Q: The target is a UxaA family hydrolase from Variovorax, possibly just one domain of it. The binder is a nanobody, a small single-domain antibody of 116 residues. Both chains are numbered sequentially as shown, not by an antibody scheme.
Target: MKRSIRLAAEDNVAIAFEEIVPDDWVECASIALRASSLVPFGHKIALVDIPKGQPVFRYGVPIGFTLSDVPSGAHVHSHNLCTYFLDHQ
Starting nanobody: EVQLVESGGGQVETGGSLRLSCQASGSTSSILVMAWFRQRPGKEREFVATIPISSGTPTYGSSVKGRFTISRDNAKSTVYLQMNSLKPEDTAVYYCYARDSVRFSWGQGTQVTVSS

A model of the two together, with the target as the first chain:
Amino acid sequence: MKRSIRLAAEDNVAIAFEEIVPDDWVECASIALRASSLVPFGHKIALVDIPKGQPVFRYGVPIGFTLSDVPSGAHVHSHNLCTYFLDHQ
Amino acid sequence: EVQLVESGGGQVETGGSLRLSCQASGSTSSILVMAWFRQRPGKEREFVATIPISSGTPTYGSSVKGRFTISRDNAKSTVYLQMNSLKPEDTAVYYCYARDSVRFSWGQGTQVTVSS
């Protein structure tokens, strides 16, 4: 199994501790899920289905919202995540 | 481009209620999500509540869950924040937020003051 870590209980994403390729089994604490996309080391993987427009939580804080439906096991990154806090508009 | 105007702020006693409104105008048909943030005195701006336009399923910050309700009126491109059981720590400037596929906007904010 590939390893990932959930940084807070509220998080709906985990951080990949190694490169994950499609169809890998990924362990996060007591959860096992099947990766649906490539997830580079240090990137986020969805722990649950995250419908379009819903917040992504990391360290218990909502960092942004999804731009599309993100299934469990998918890579979460700038292609499907838009951050909330932009002081520089 | 989208412009946001908040209203409904004011003073209220602990335990009271207020209803904030945010009217969006301009290129509103492309808005993906709307949200409320707040900035308490001496603190950074923090998340309060959000509602995606597609599903309408809201999400709340932990400090307001169960007390605040976000809702929207699709016909008017307006979102509301119903604030019940208000506490002094809810004192803040409340900002409306909207995001489309190209850009996002903040409102200028509305002051909420909760007295003890």
Where does the nanobody sit on the target?

A: It covers a largely hydrophobic patch built from F57, P62, F65, Y84 and F85 of the target, with G53, Q54 and P55 along one side. In the nanobody, V33 from the first binding loop lies against G53 and F65, while P52, T57 and T59 from the second loop meet G53, Q54, P55 and F57. From the third loop, Y97 touches Y84, R99 touches F65 and C82, and F104 touches L86. Framework residues F37, R45 and F47 add contacts with P62, Y84 and F85. Structures and outcomes here are all computed, and no experiment stands behind them.

Q: The first round changes V to M at position 33, in the first loop. How does it fare?

A: It is predicted to bind worse, so the baseline stays as it is. V33 is a compact side chain resting on the target's G53 and F65. The model gives no trustworthy placement for M33, so its new contacts can't be read. A plausible reason is size: M is longer and more flexible than V, and may not settle in the space V fills.

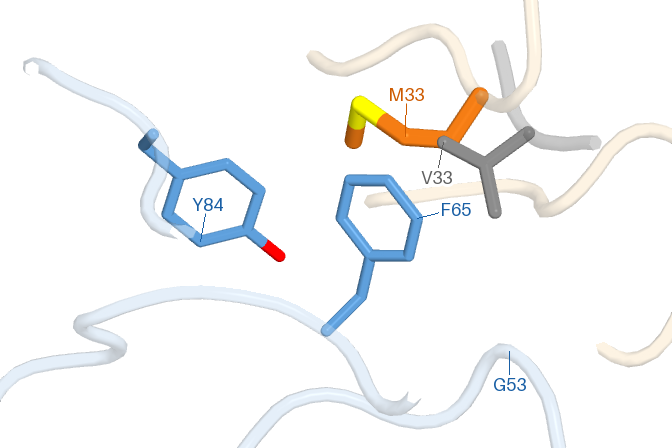
Close-up of V to M at position 33, with the old side chain in gray, the new one in orange and target residues G53, F65 and Y84 in blue. Dashes in these pictures mark polar contacts in a single prediction; only those that persist from model to model count as bonds in the text.

Q: The next round goes to the third loop and changes F to K at position 104. What happens?

A: This change is expected to enhance affinity, and K104 joins the baseline. F104 touches only the target's L86. K104 instead lies against F85, its side chain hydrogen-bonds to the backbone of F85, and it forms a salt bridge with D87; its own backbone also hydrogen-bonds to D87. The likely gain is charge: a positive side chain suits a spot beside a negative one better than a ring does.

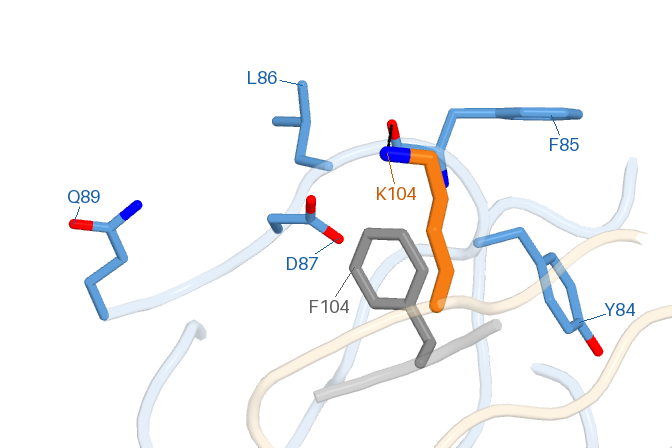
Close-up of F to K at position 104, with target residues Y84, F85, L86, D87 and Q89.

Q: With K104 in place, R becomes Y at position 99, also in the third loop. Does that help or hurt?

A: It comes out ahead in the prediction, so Y99 is carried forward. R99 touches F65 and C82, hydrogen-bonds through its side chain to the backbone of L86, and pairs with D87. Y99 gives up both polar links but lies on F65, L67 and C82. Nearby, L32 gains K52, P52 gains Q54 and Y97 gains F65. The inference is that an aromatic side chain suits this hydrophobic surface better than a charged one, even at the cost of a salt bridge.

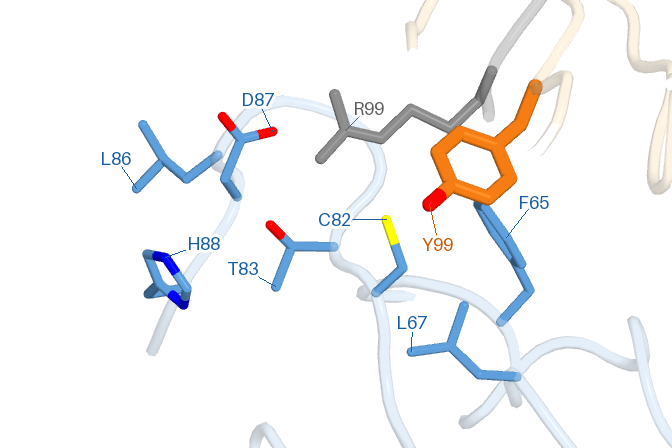
Close-up of R to Y at position 99, with target residues F65, L67, C82, T83, L86, D87 and H88.

Q: Now the second loop: P to L at position 52, on the baseline with Y99 and K104.

A: That version is predicted to bind more weakly, and P52 stays. P52 touches the target's G53 and Q54, while L52 keeps only G53. K104 picks up a contact with C82, which evidently doesn't make up the difference. The lost contact with Q54 may be part of the reason, though it is a small change to rest much on.

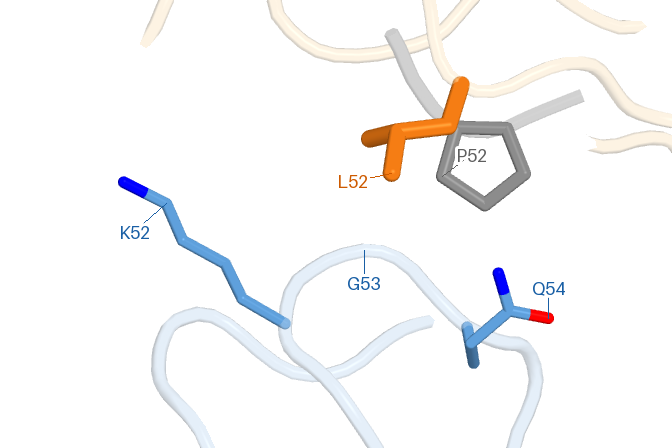
Close-up of P to L at position 52, with target residues K52, G53 and Q54.

Q: The next round returns to position 99 and changes Y to T. Can a small polar residue stand in there?

A: The prediction calls it a tie, so the baseline keeps Y99. T99 holds on to F65 but loses L67 and C82. Around it, L32 lets go of K52, P52 of Q54 and Y97 of F65, while S101 gains C82. So many lost contacts would suggest a poorer result, and the contacts don't explain why the two come out level.

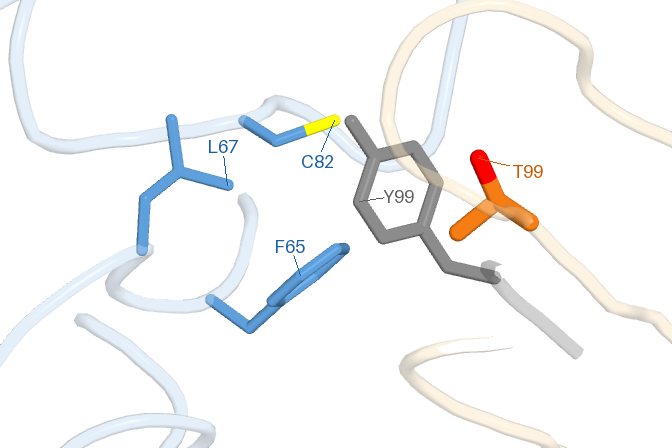
Close-up of Y to T at position 99, with target residues F65, L67 and C82.

Q: What about K to L at position 104, which keeps some length but drops the charge?

A: It is predicted to bind much worse, and K104 stays. In the baseline, K104 pairs with D87 and its side chain hydrogen-bonds to the backbone of T83 and L86. The model can't place L104 with any confidence. Still, L has no charge and can't form a hydrogen bond through its side chain, so losing those polar links is the likely cost.

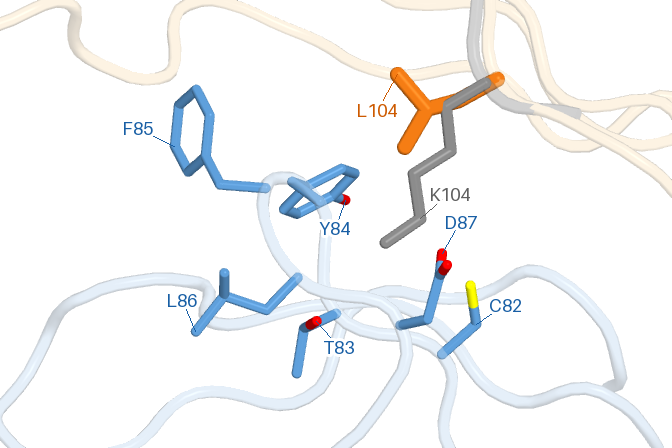
Close-up of K to L at position 104, the variant laid onto the earlier design's pose, with target residues C82, T83, Y84, F85, L86 and D87.

Q: Next is V to G at position 102, between those two third-loop positions. What does the prediction say?

A: It is expected to enhance affinity, and G102 enters the baseline. Neither V102 nor G102 has a steady contact with the target, so any benefit must be indirect. The one contact gained is L32 on G53. G gives a backbone more freedom than V, which may let the loop settle differently, but the contacts don't show that.

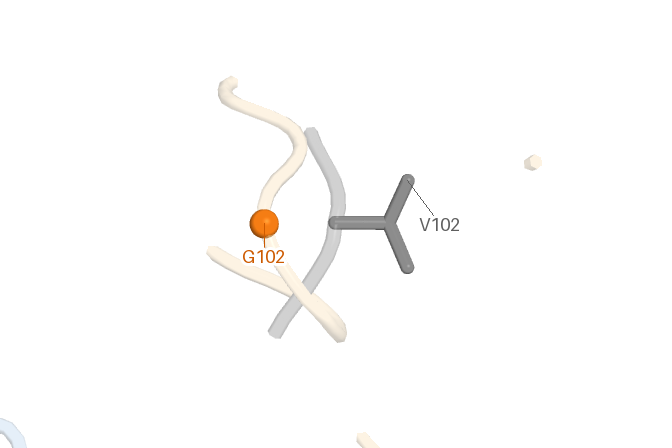
Close-up of V to G at position 102, where no target residue is close enough to be drawn.

Q: On the baseline that now carries G102, Y becomes W at position 97. Is a larger aromatic an improvement?

A: No, it comes out behind in the prediction, and Y97 stays. Both side chains lie on the target's F65 and Y84, so the direct contacts are unchanged. The difference shows at L32, which loses G53 and L67. Perhaps the bulkier W disturbs its surroundings, though that is only an inference.

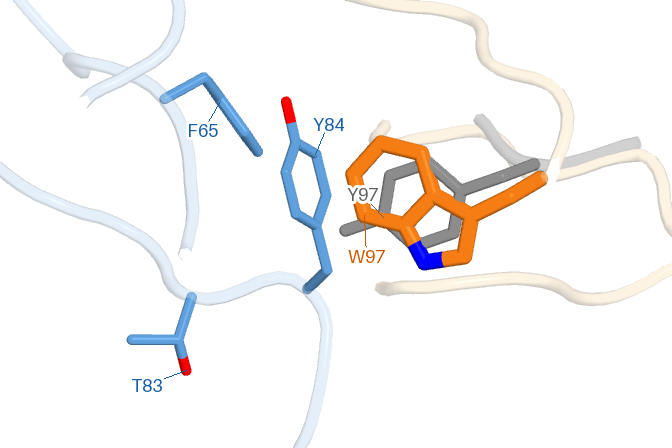
Close-up of Y to W at position 97, with target residues F65, T83 and Y84.

Q: Y to T at position 99 is tried again, now with G102 present. Does the earlier tie hold?

A: It doesn't: this time the change is predicted to reduce affinity by a wide margin. T99 again keeps F65 and loses L67 and C82, and L32 loses K52, G53 and L67. Three hydrogen bonds appear, from T57 and T59 to Q54 and from Y97 to the backbone of Y84, yet they don't rescue the design. T is too small to cover what Y covers, and with G102 in the loop that seems to matter more.

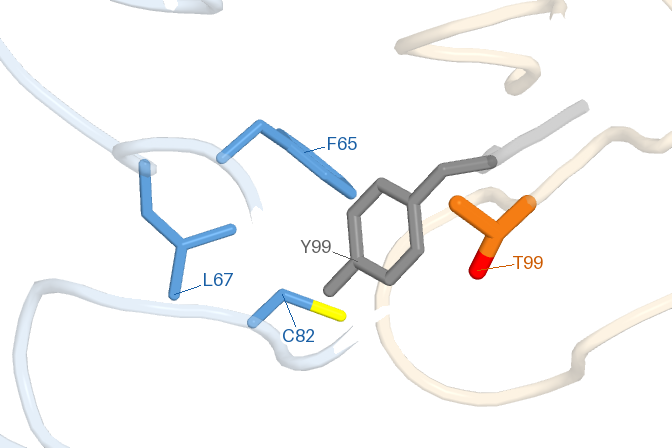
Close-up of Y to T at position 99 on the G102 baseline, with target residues F65, L67 and C82.

Q: P to L at position 52 also gets a second look on this baseline. Same result as before?

A: The result reverses: L52 is predicted to bind more tightly than P52, and it joins the baseline. The local picture is nearly the same as in the earlier round, with Q54 lost, G53 kept and K104 gaining C82; L32 also loses L67. Only G102 separates the two baselines, so the value of L52 appears to depend on it. The contacts don't show how.

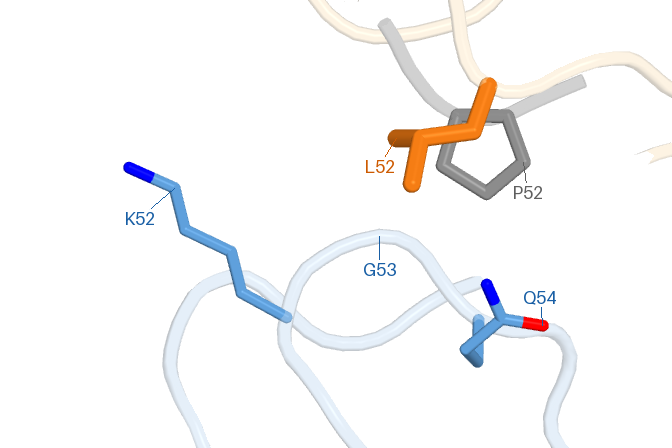
Close-up of P to L at position 52 on the G102 baseline, with target residues K52, G53 and Q54.

Q: Then L to W at position 52. Would a large aromatic cover more of the target there?

A: The prediction puts it far behind, and L52 stays. L52 makes one modest contact, with G53. The model finds no reliable position for W52, so there are no new contacts to judge. W is much larger than L, and the likeliest reading is that it doesn't fit here.

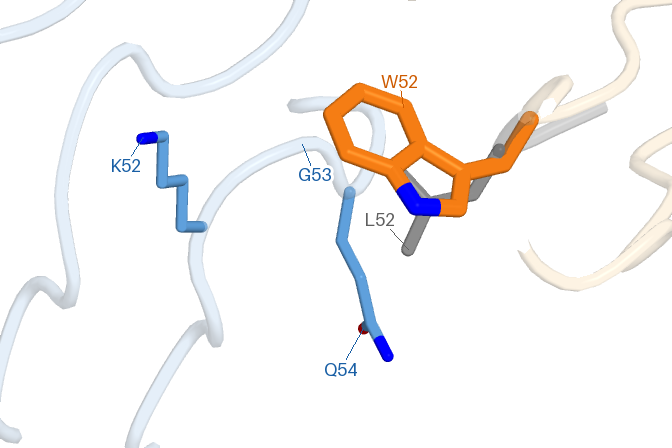
Close-up of L to W at position 52, with target residues K52, G53 and Q54.

Q: The next round changes K to F at position 104, restoring the residue found in the starting design.

A: It is expected to reduce affinity sharply, so K104 remains. In the current baseline, K104 lies on C82 and its side chain hydrogen-bonds to the backbone of T83. F104 can't be placed with confidence. As with L, F lacks both a charge and a side-chain hydrogen bond, which probably accounts for much of the loss.

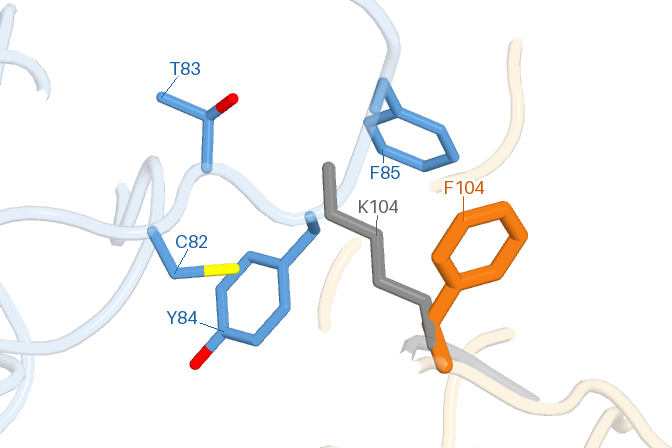
Close-up of K to F at position 104, the variant laid onto the earlier design's pose, with target residues C82, T83, Y84 and F85.

Q: In the second loop, T becomes L at position 57. Does a hydrophobic side chain change anything?

A: Nothing noticeable: the prediction rates the two alike, and the baseline keeps T57. Both residues make only marginal contact with the target's Q54. A side chain that does so little at the interface can probably be swapped at little cost.

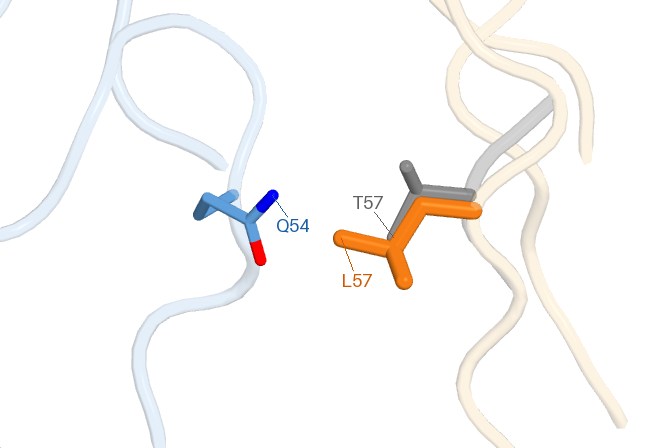
Close-up of T to L at position 57, with target residue Q54.

Q: Position 99 comes up again, with Y to R, the starting residue.

A: This one is predicted to bind much more weakly, and Y99 stays. Y99 covers F65, L67 and C82, whereas R99 has no dependable placement in the model. A charged side chain is a poor match for a mostly hydrophobic surface, which agrees with the earlier gain from R to Y.

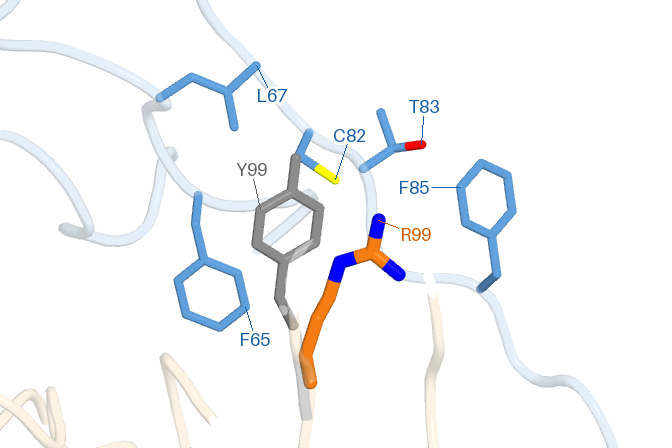
Close-up of Y to R at position 99, with target residues F65, L67, C82, T83 and F85.

Q: And K to T at position 104? T is polar, so could it keep the hydrogen bond?

A: It seems not, since the change comes out far behind in the prediction. K104 touches C82 and reaches the backbone of T83 with its side chain; the model has no firm position for T104. T can form hydrogen bonds, but it is much shorter than K and uncharged. Polarity alone therefore appears not to be enough here.

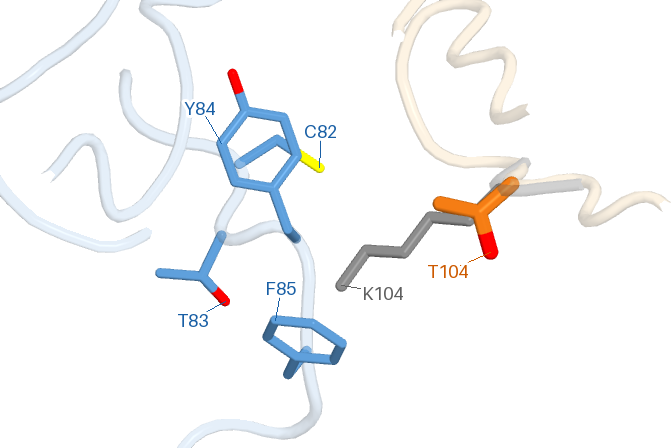
Close-up of K to T at position 104, the variant laid onto the earlier design's pose, with target residues C82, T83, Y84 and F85.

Q: What does S to E at position 101 do, adding a negative charge to the third loop?

A: The prediction sees no real difference, and S101 stays in the baseline. Neither S101 nor E101 holds a steady contact with the target. That fits a side chain with little part in the interface, where even a new charge has little to act on.

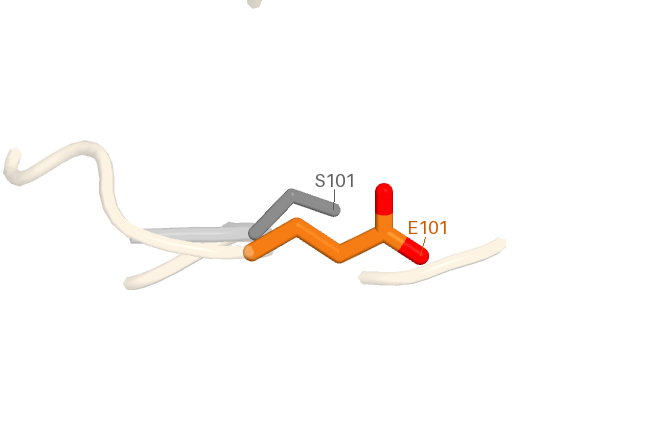
Close-up of S to E at position 101, where no target residue is close enough to be drawn.

Q: Back at position 99, Y becomes L, which is hydrophobic but not aromatic.

A: It is predicted to bind much worse, and Y99 holds its place. The model can't settle L99 against F65, L67 and C82, the residues Y99 covers. Since L is hydrophobic too, greasiness alone doesn't seem to meet the need; the larger aromatic side chain probably matters.

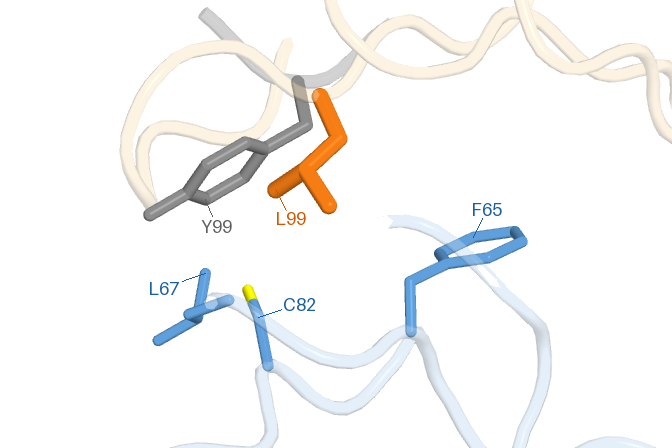
Close-up of Y to L at position 99, with target residues F65, L67 and C82.

Q: And Y to I at position 97?

A: That change is expected to reduce affinity by a large margin, so Y97 stays. Y97 lies on the target's F65 and Y84, both aromatic, and I97 has no confident placement. I is smaller and has no ring, so it likely can't replace what Y offers between those two.

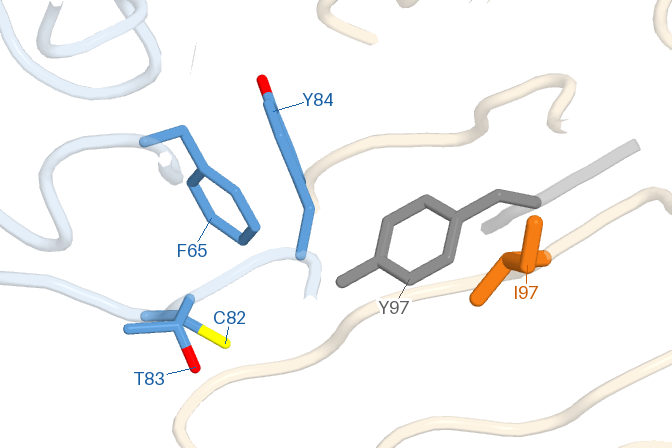
Close-up of Y to I at position 97, with target residues F65, C82, T83 and Y84.

Q: Which design stands as the best, then?

A: The baseline with K104, Y99, G102 and L52 together. It is predicted to bind far better than the starting design, and its modelled interface is held with moderate confidence.
Best design: EVQLVESGGGQVETGGSLRLSCQASGSTSSILVMAWFRQRPGKEREFVATILISSGTPTYGSSVKGRFTISRDNAKSTVYLQMNSLKPEDTAVYYCYAYDSGRKSWGQGTQVTVSS

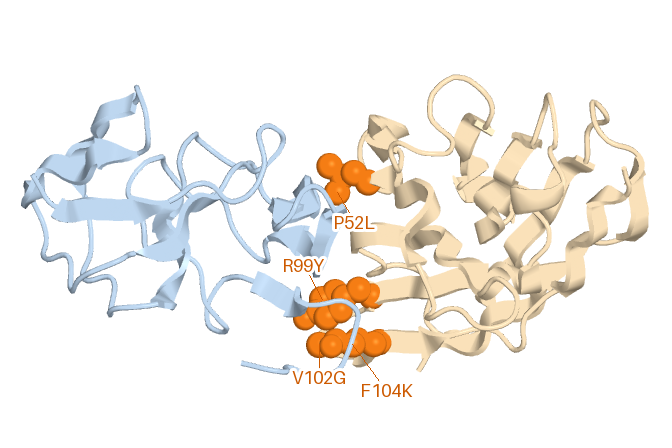
The whole final complex, with the target in pale blue, the binder in pale orange and the side chains that differ from the start as orange spheres.

Q: What does this target want from a binder?

A: The predictions favor aromatic side chains in the third loop over the hydrophobic patch. At position 99, Y covers F65, L67 and C82; R and L fall far behind it, and T draws level only before G102 is present. At position 97, Y serves F65 and Y84 better than the larger W and far better than I.

Position 104 calls for a long, positively charged side chain. K reaches the target's backbone near T83 and, in some of the models, D87, while L, F and T all fall far behind.

Near G53, moderate size is favored. V at position 33 is preferred to M, and W at position 52 does badly. L at 52 beats P only once G102 is there, so that preference depends on the rest of the loop. G102 itself helps without touching the target, a reminder that a residue can matter without being in contact.

Positions 57 and 101 tolerate the one swap tried at each, so they offer room for other needs. Framework residues F37, R45, F47 and W106 also meet P62, Y84 or F85 in the final model, but no change is tried there, so their importance remains open. What to avoid is a charged or small side chain at 99, an uncharged one at 104, and bulk at 52. It also pays to retest a change when its neighbors change, because two of these verdicts shift once G102 arrives.